User: The target is a CENP-V/GFA domain-containing protein from Citrobacter. How does a nanobody grip a site made largely of strands and loops, where backbone groups and small polar side chains lie among hydrophobic ones?

Target: MWDHLIVSGNECLTEMTMSKVYTGGCLCGFIRFSAVAPKNPHTCSCSICQKHTGAYSVSWVEFDAQDVTWTGQGDKPAVWRSSDISSRAFCSHCGSSVGAIDDAPTVALLTGVFDEPQDEDLHAH

Starting nanobody: QLQLVESGGGLVQAGGSMRLSCAASRNIEKLLVGWHRQAPGKQRELVARILGDNTGYADSVKGRFTISRDNTKNTVYLQMNSLKVEDTAVYYCAAIDFDVKMLYWGQGTQVTVSS

Modelled complex:
């Protein structure tokens, strides 16, 4: 139980009280997610990211795994193990690339699969 | 704003059953409501969630836990059967309101399973 919870004008709220939610999913809707507390937005042009997505360069945003909820009929996405430490996540129905799930429980999601991909909180500045 | 109040936690012996309740301050019909738990020294994990009639469960609790709701009481339940010592944790109710894109948390209730 949190012993310093503050509920005053929404300033100084902890992530366990209220958090902005970011939503998204695959093209067909079988895989959907809700996530909070985005961090470490970045781009990557490595060969694994290129083969995974088919794009020359892609934008990612990371979340702690505990902060991502899979909300669609498909529950968790399908994965393919791409390295000793990470798996590539995709929709088994439509093939959409969704993310990368690390063994150190971080989930990276492609910014393009968010419902509002232009949200400034999802991008590096 | 949404307020969530958990109740029903306590001490129970392994193999036993317990039901948690999460009372919401307003209608829950359009909310995604979930139960999360956090054991000492571990990360918080989603245990079960419900949105409309769509439910989902963590693999560690499938077949033992059931999430349900009563829209007339604005309450979501977690029925926990065949409890194990590893189910010991603080259990938190959480809800997502998609209209305002906010996640809300309750204060948590302790569940302790003794052998």
């Amino acid at each position: 139980m949190w012993d310093h919870l503050i509920v005053s004008g929404n300033e100084c709220l902890t992530e366990m009280t209220m958090s902005k939610v970011y939503t998204g999913g695959c093209l067909c809707g079988f895989i959907r997610f809700s996530a909070v507390a985005p961090k470490n937005p970045h781009t990557c042009s490595c060969s694994i990211c290129q083969k995974h997505t088919g794009a020359y360069s892609v934008s990612w945003v990371e979340f702690d795994a505990q902060d991502v909820t899979w909300t669609g009929q498909g529950d968790k996405p399908a994965v393919w193990r791409s390295s000793d430490i990470s798996s590539r996540a995709f929709c088994s129905h439509c093939g959409s690339s969704v993310g990368a799930i690390d063994d150190a429980p971080t989930v990276a999601l492609l910014t393009g699969v968010f419902d509002e991909p232009q949200d400034e909180d999802l991008h590096a500045h | 704003q949404l307020q969530l109040v958990e109740s029903g936690g306590g001490l129970v012996q392994a193999g036993g059953s317990m039901r948690l309740s999460c009372a919401a301050s307003r209608n829950i019909e359009k909310l995604l409501v979930g139960w999360h738990r956090q054991a000492p020294g571990k990360q918080r994990e989603l245990v079960a969630r419900i949105l409309g009639d769509n439910t989902g469960y963590a693999d560690s609790v499938k077949g033992r836990f059931t999430i349900s709701r009563d829209n007339t009481k604005n309450t979501v339940y977690l029925q926990m059967n065949s409890l194990k010592v590893e189910d010991t944790a603080v259990y938190y109710c959480a809800a997502i309101d998609f209209d305002v894109k906010m996640l809300y948390w309750g204060q948590g209730t302790q569940v302790t399973v003794s052998s």

Reply: It has to replace the hydrogen bonds those polar groups make with water while also covering nonpolar surface. Every structure and binding effect here is a computed estimate, plausible but unmeasured. Numbering is sequential along each chain, not an antibody scheme, and the parent means the best design so far.

User: Do K101->E and M102->W in CDR3 give better affinity than the start has?

Reply: No, far poorer predicted affinity. Binder K101 pairs its backbone with target V21, and M102 lies against target M18, S19 and K20. The candidate has no reliable bound arrangement, so neither charge reversal nor added bulk can be singled out.

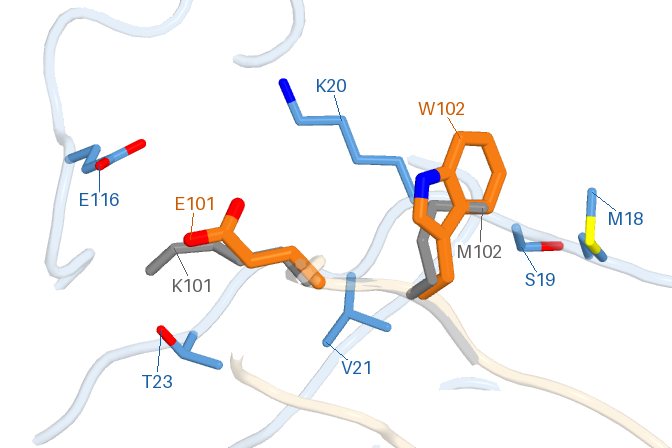
K101->E and M102->W near target M18 to V21, with old side chains gray, new ones orange and target residues blue. Here and below, any dashes link polar atoms that lie close in one sampled model; the discussion ignores those that don't recur across predictions.

User: Would R49->K with L103->D raise or lower binding?

Reply: Lower it sharply, the prediction says. In the parent, CDR2's R49 hydrogen-bonds to the backbone of target W70 and G72, while CDR3's L103 pairs with target S19 and rests on V36. No trustworthy complex emerges. Putting a carboxylate against valine may be costly, though lysine could contribute too.

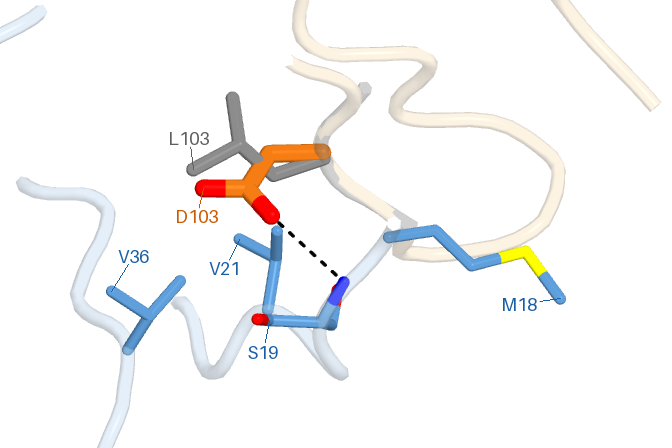
L103->D beside target S19, V21 and V36.

User: Is binding worse or better with M102->L alone?

Reply: Neither; it is predicted to be about unchanged, and the parent stays. Leucine only grazes target M18 through V21, where methionine sits snugly on M18 through K20. This suggests that methionine's close fit is dispensable.

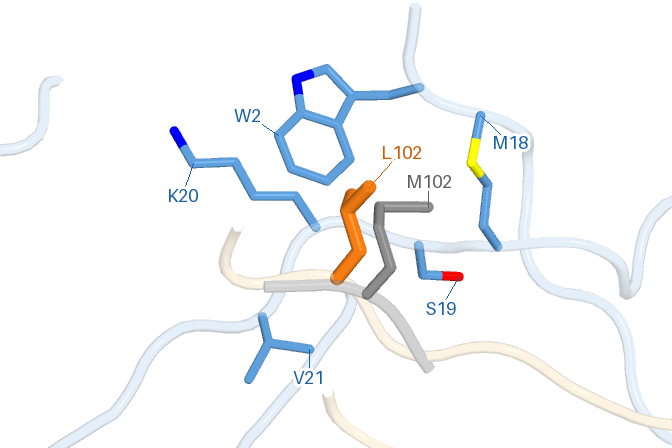
M102->L beside target M18, S19, K20 and V21.

User: Do L51->Y and N54->R in CDR2 improve affinity?

Reply: Yes, predicted affinity is better, and this becomes the parent. L51 has no lasting contact, whereas tyrosine brushes target T71. N54 skims the target's T71 to Q73 loop, whereas arginine hydrogen-bonds to the T71 backbone. Binder R49 also gains a salt bridge with target D75. Arginine's reach plausibly helps, but the mutations are not separated.

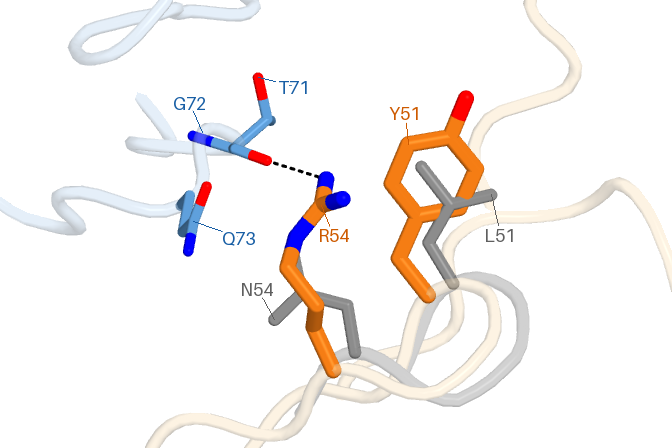
L51->Y and N54->R near target T71, G72 and Q73.

User: Would L32->T, Y51->P and F98->L be expected to raise or lower binding?

Reply: Lower it, most likely, so the parent stands. Position 32 in CDR1 and position 51 both lose target T71. In CDR3, L98 only brushes target V21, T23 and S34, where F98 rests on T23. The nanobody shifts, gaining contacts with target Q66 through L46 and R49 but losing R44's salt bridge to target D67. The cause could lie with any of the mutations.

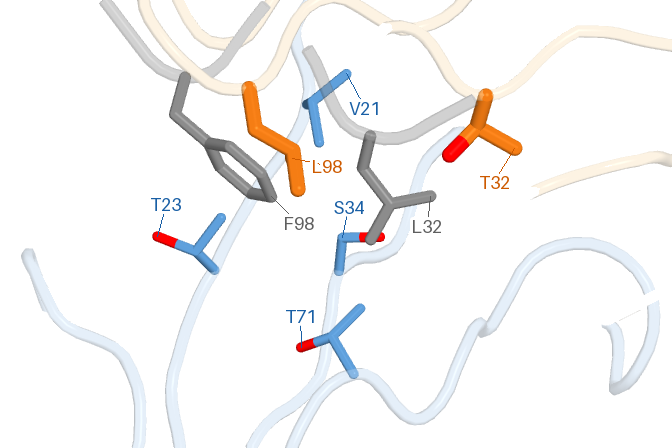
F98->L and L32->T with target V21, T23, S34 and T71.

User: Is binding worse or better with L103->E?

Reply: Far worse, as modelled. Leucine covers target V36 while its backbone bonds to target S19, and with glutamate no dependable placement is found. A likely reason is the cost of stripping water from a negative charge beside a hydrophobic side chain.

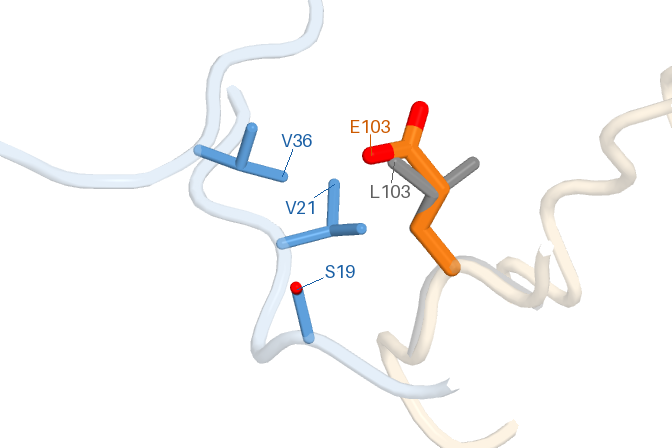
L103->E near target S19, V21 and V36.

User: Does Y104->H in CDR3 give better affinity than the parent has?

Reply: No, poorer computed affinity. Both rings lie on target M18, and binder Q1 even gains contact there, so the contacts do not explain the loss. The smaller, more polar histidine may suit methionine less well.

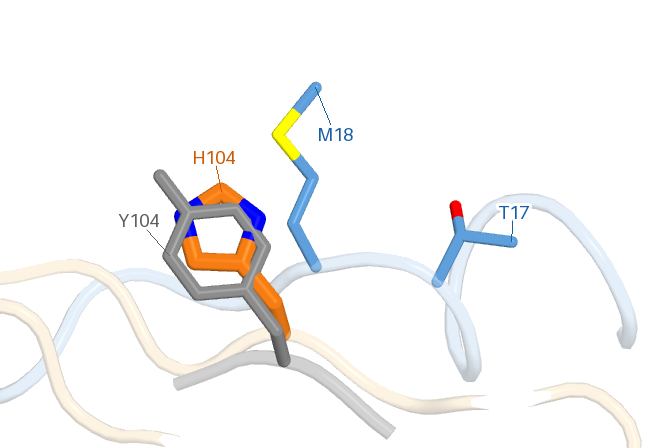
Y104->H beside target T17 and M18.

User: Would R54->Q with K101->I raise or lower binding?

Reply: Lower it greatly, by prediction. The parent's R54 bonds to the backbone of target T71, and its K101 pairs with target V21. The candidate cannot be placed with confidence. Both mutations remove a positive charge and shorten a side chain, and either might matter.

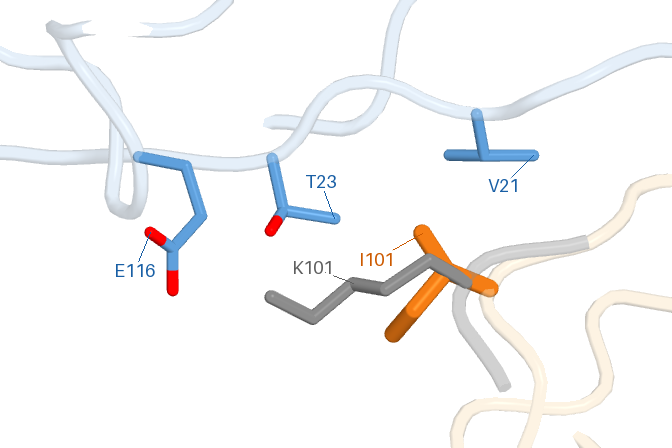
K101->I near target V21, T23 and E116.

User: Is binding worse or better with L32->Y and Y104->N?

Reply: Much worse in the prediction. Tyrosine at 32 keeps target T71 and adds T69, but asparagine at 104 hardly reaches target T17 and M18. Losing the ring over M18 would fit the histidine result, although a bulky residue at 32 may carry its own cost.

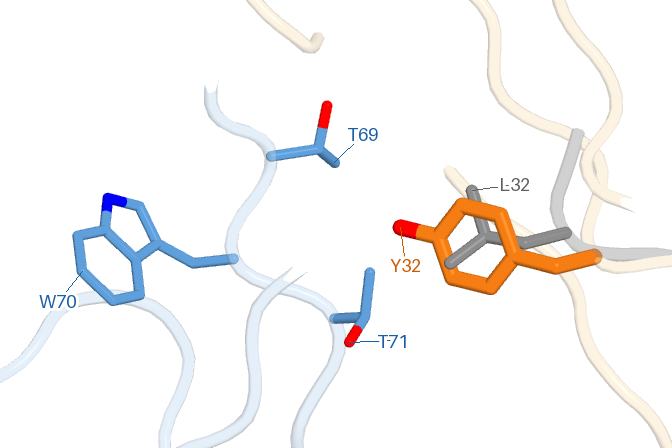
L32->Y beside target T69, W70 and T71.

User: Does L103->K improve affinity?

Reply: No, expected affinity is poorer. Lysine keeps the backbone bond to target S19 and the contact with V36, while binder R44 stops leaning on target Q66. Its long hydrocarbon stem may partly imitate leucine, which could explain why it does less damage than glutamate.

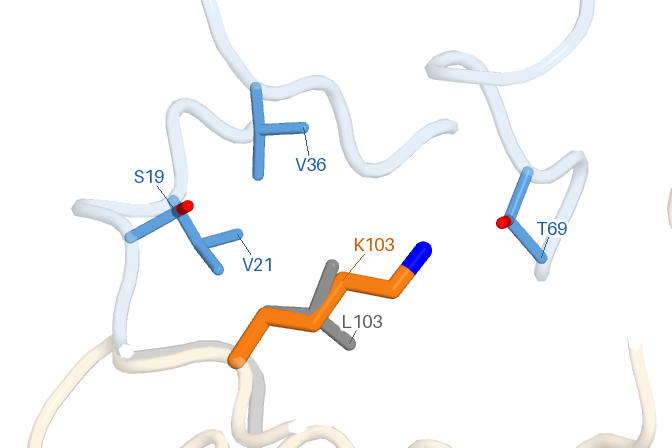
L103->K among target S19, V21, V36 and T69.

User: Would L31->D, F98->L and Y104->F raise or lower binding?

Reply: Raise it, according to the prediction, and all three enter the parent. Position 31 in CDR1 has no stable target contact before or after. L98 touches target T23 more lightly than F98 does, and F104 keeps a ring on target M18. The nanobody shifts, moving its L32 from target T71 to T69 and bringing framework L46 onto target Q66. No single mutation can take the credit.

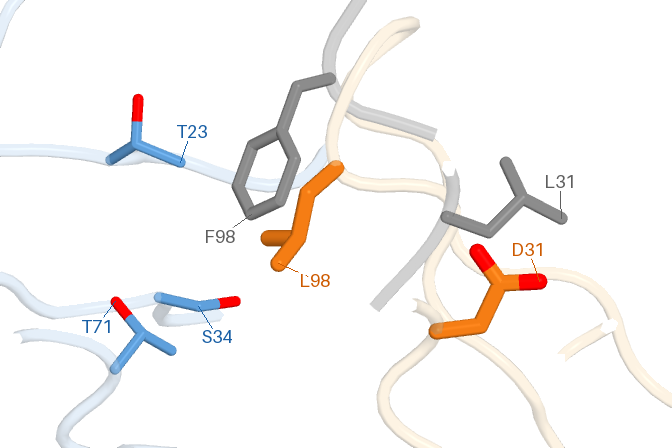
F98->L and L31->D with target T23, S34 and T71.

User: Is binding worse or better with L32->H, R54->T and M102->Y?

Reply: It is predicted to be far worse. In this parent, L32 meets target T69, M102 covers target M18 to K20, and R54 bonds to the backbone of target W70 and G72 and forms a salt bridge with D75. Threonine lacks that reach and charge, but without a credible complex the cause stays uncertain.

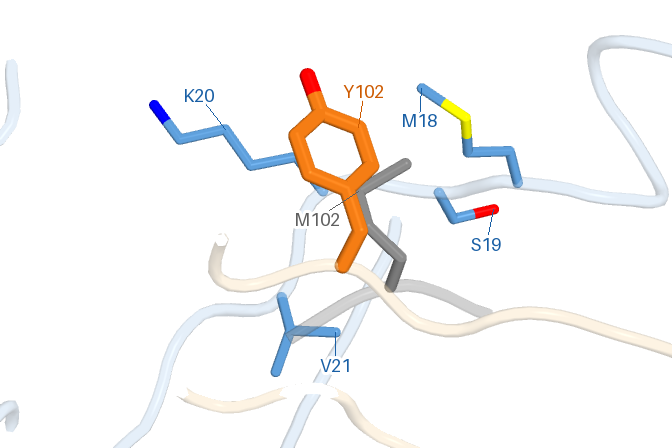
M102->Y beside target M18, S19, K20 and V21.

User: Do Y51->K and L103->E give better affinity?

Reply: No, modelled affinity is far poorer, with no convincing bound structure. The parent's Y51 now rests on target T71, and its L103 on target V36. Glutamate at 103 is very damaging alone in an earlier parent, so it may suffice here, and little can be said about K51.

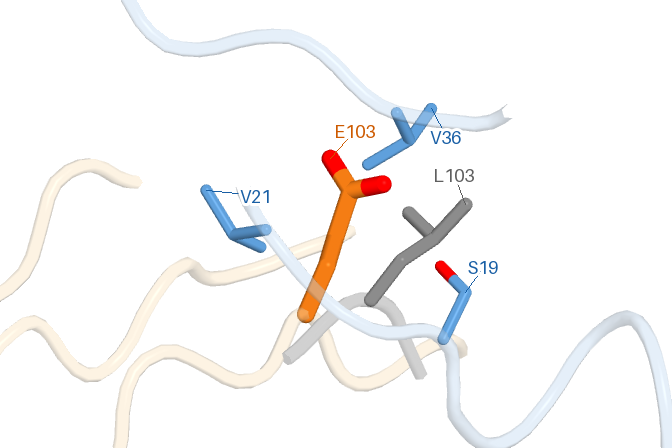
L103->E beside target S19, V21 and V36.

User: Would L32->I raise or lower binding?

Reply: Raise it by a large predicted margin, making this the parent. Both isomers sit against target T69, and binder R54 gains a hydrogen bond to the backbone of target Q73. Isoleucine branches closer to the backbone and may settle the neighbouring loops, but the contacts only partly explain so large a gain.

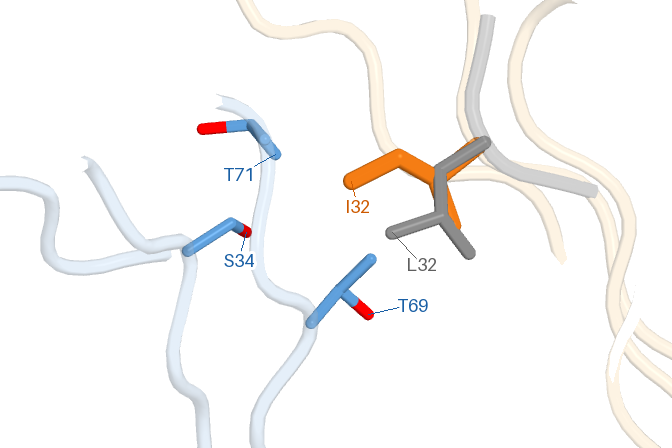
L32->I near target S34, T69 and T71.

User: Is binding worse or better with I32->L and M102->H?

Reply: Worse, as computed. Leucine still meets target T69, histidine keeps target M18 but loses S19, and binder R54 gives up its bond to target W70. Undoing the isoleucine could account for the drop, so histidine is not shown to be harmful.

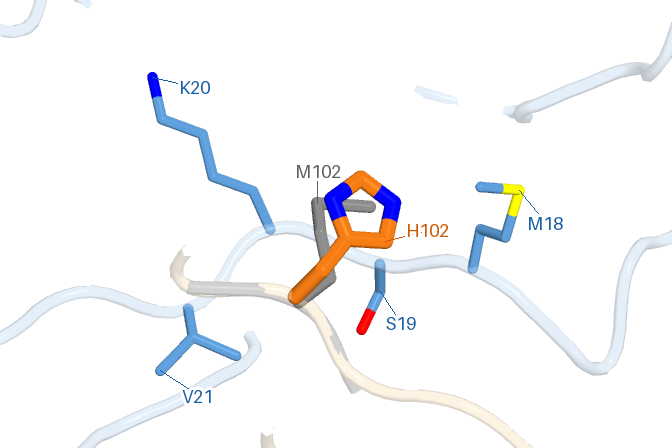
M102->H beside target M18, S19, K20 and V21.

User: Do Y51->Q, K101->W and M102->A improve on the parent's affinity?

Reply: No, predicted affinity is far poorer. In the parent, Y51 covers target T71, M102 covers target M18 and S19, and K101 lies along target V21 and T23, hydrogen-bonding to both. The candidate has no reliable placement. Lost packing at 51 and 102 or crowding at 101 could be responsible.

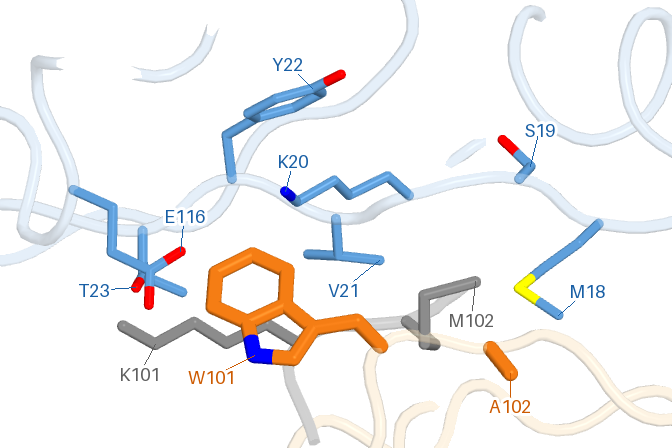
K101->W and M102->A along target M18 to T23.

User: Which design ranks best overall?

Reply: The one carrying L31->D, L32->I, L51->Y, N54->R, F98->L and Y104->F. It is predicted to bind far better than the start, with a confidently modelled interface.

Its sequence: QLQLVESGGGLVQAGGSMRLSCAASRNIEKDIVGWHRQAPGKQRELVARIYGDRTGYADSVKGRFTISRDNTKNTVYLQMNSLKVEDTAVYYCAAIDLDVKMLFWGQGTQVTVSS

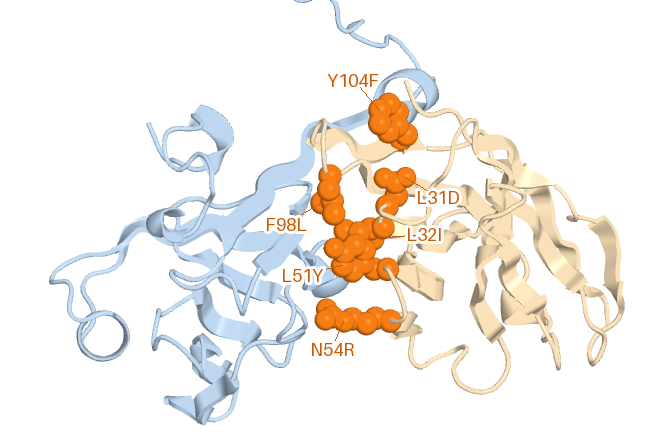
The final complex, with the target pale blue, the binder pale orange and side chains that differ from the start as orange spheres.

User: What does this target want from a binder?

Reply: The predictions favor a CDR3 that pairs its backbone with target S19 and V21 and covers the nearby nonpolar surface. That means leucine at 103 over target V36 and a phenylalanine or tyrosine ring at 104 over target M18, supported by I96 on target V21 and framework W105 on target T17. Position 102 accepts methionine or leucine. Lysine looks worth keeping at 101, though it is never changed alone.

Along the target's T69 to D75 stretch, they favor isoleucine at 32, the clearest single gain. They also favor designs with tyrosine at 51 on target T71 and arginines at 49 and 54, which donate hydrogen bonds to the target backbone, with R54 also pairing with target D75.

They disfavor charge at 103, especially negative charge, and smaller polar residues at 104. Candidates that replace R49, R54 or K101 all fare badly too, but always alongside other mutations, so that warning is less certain.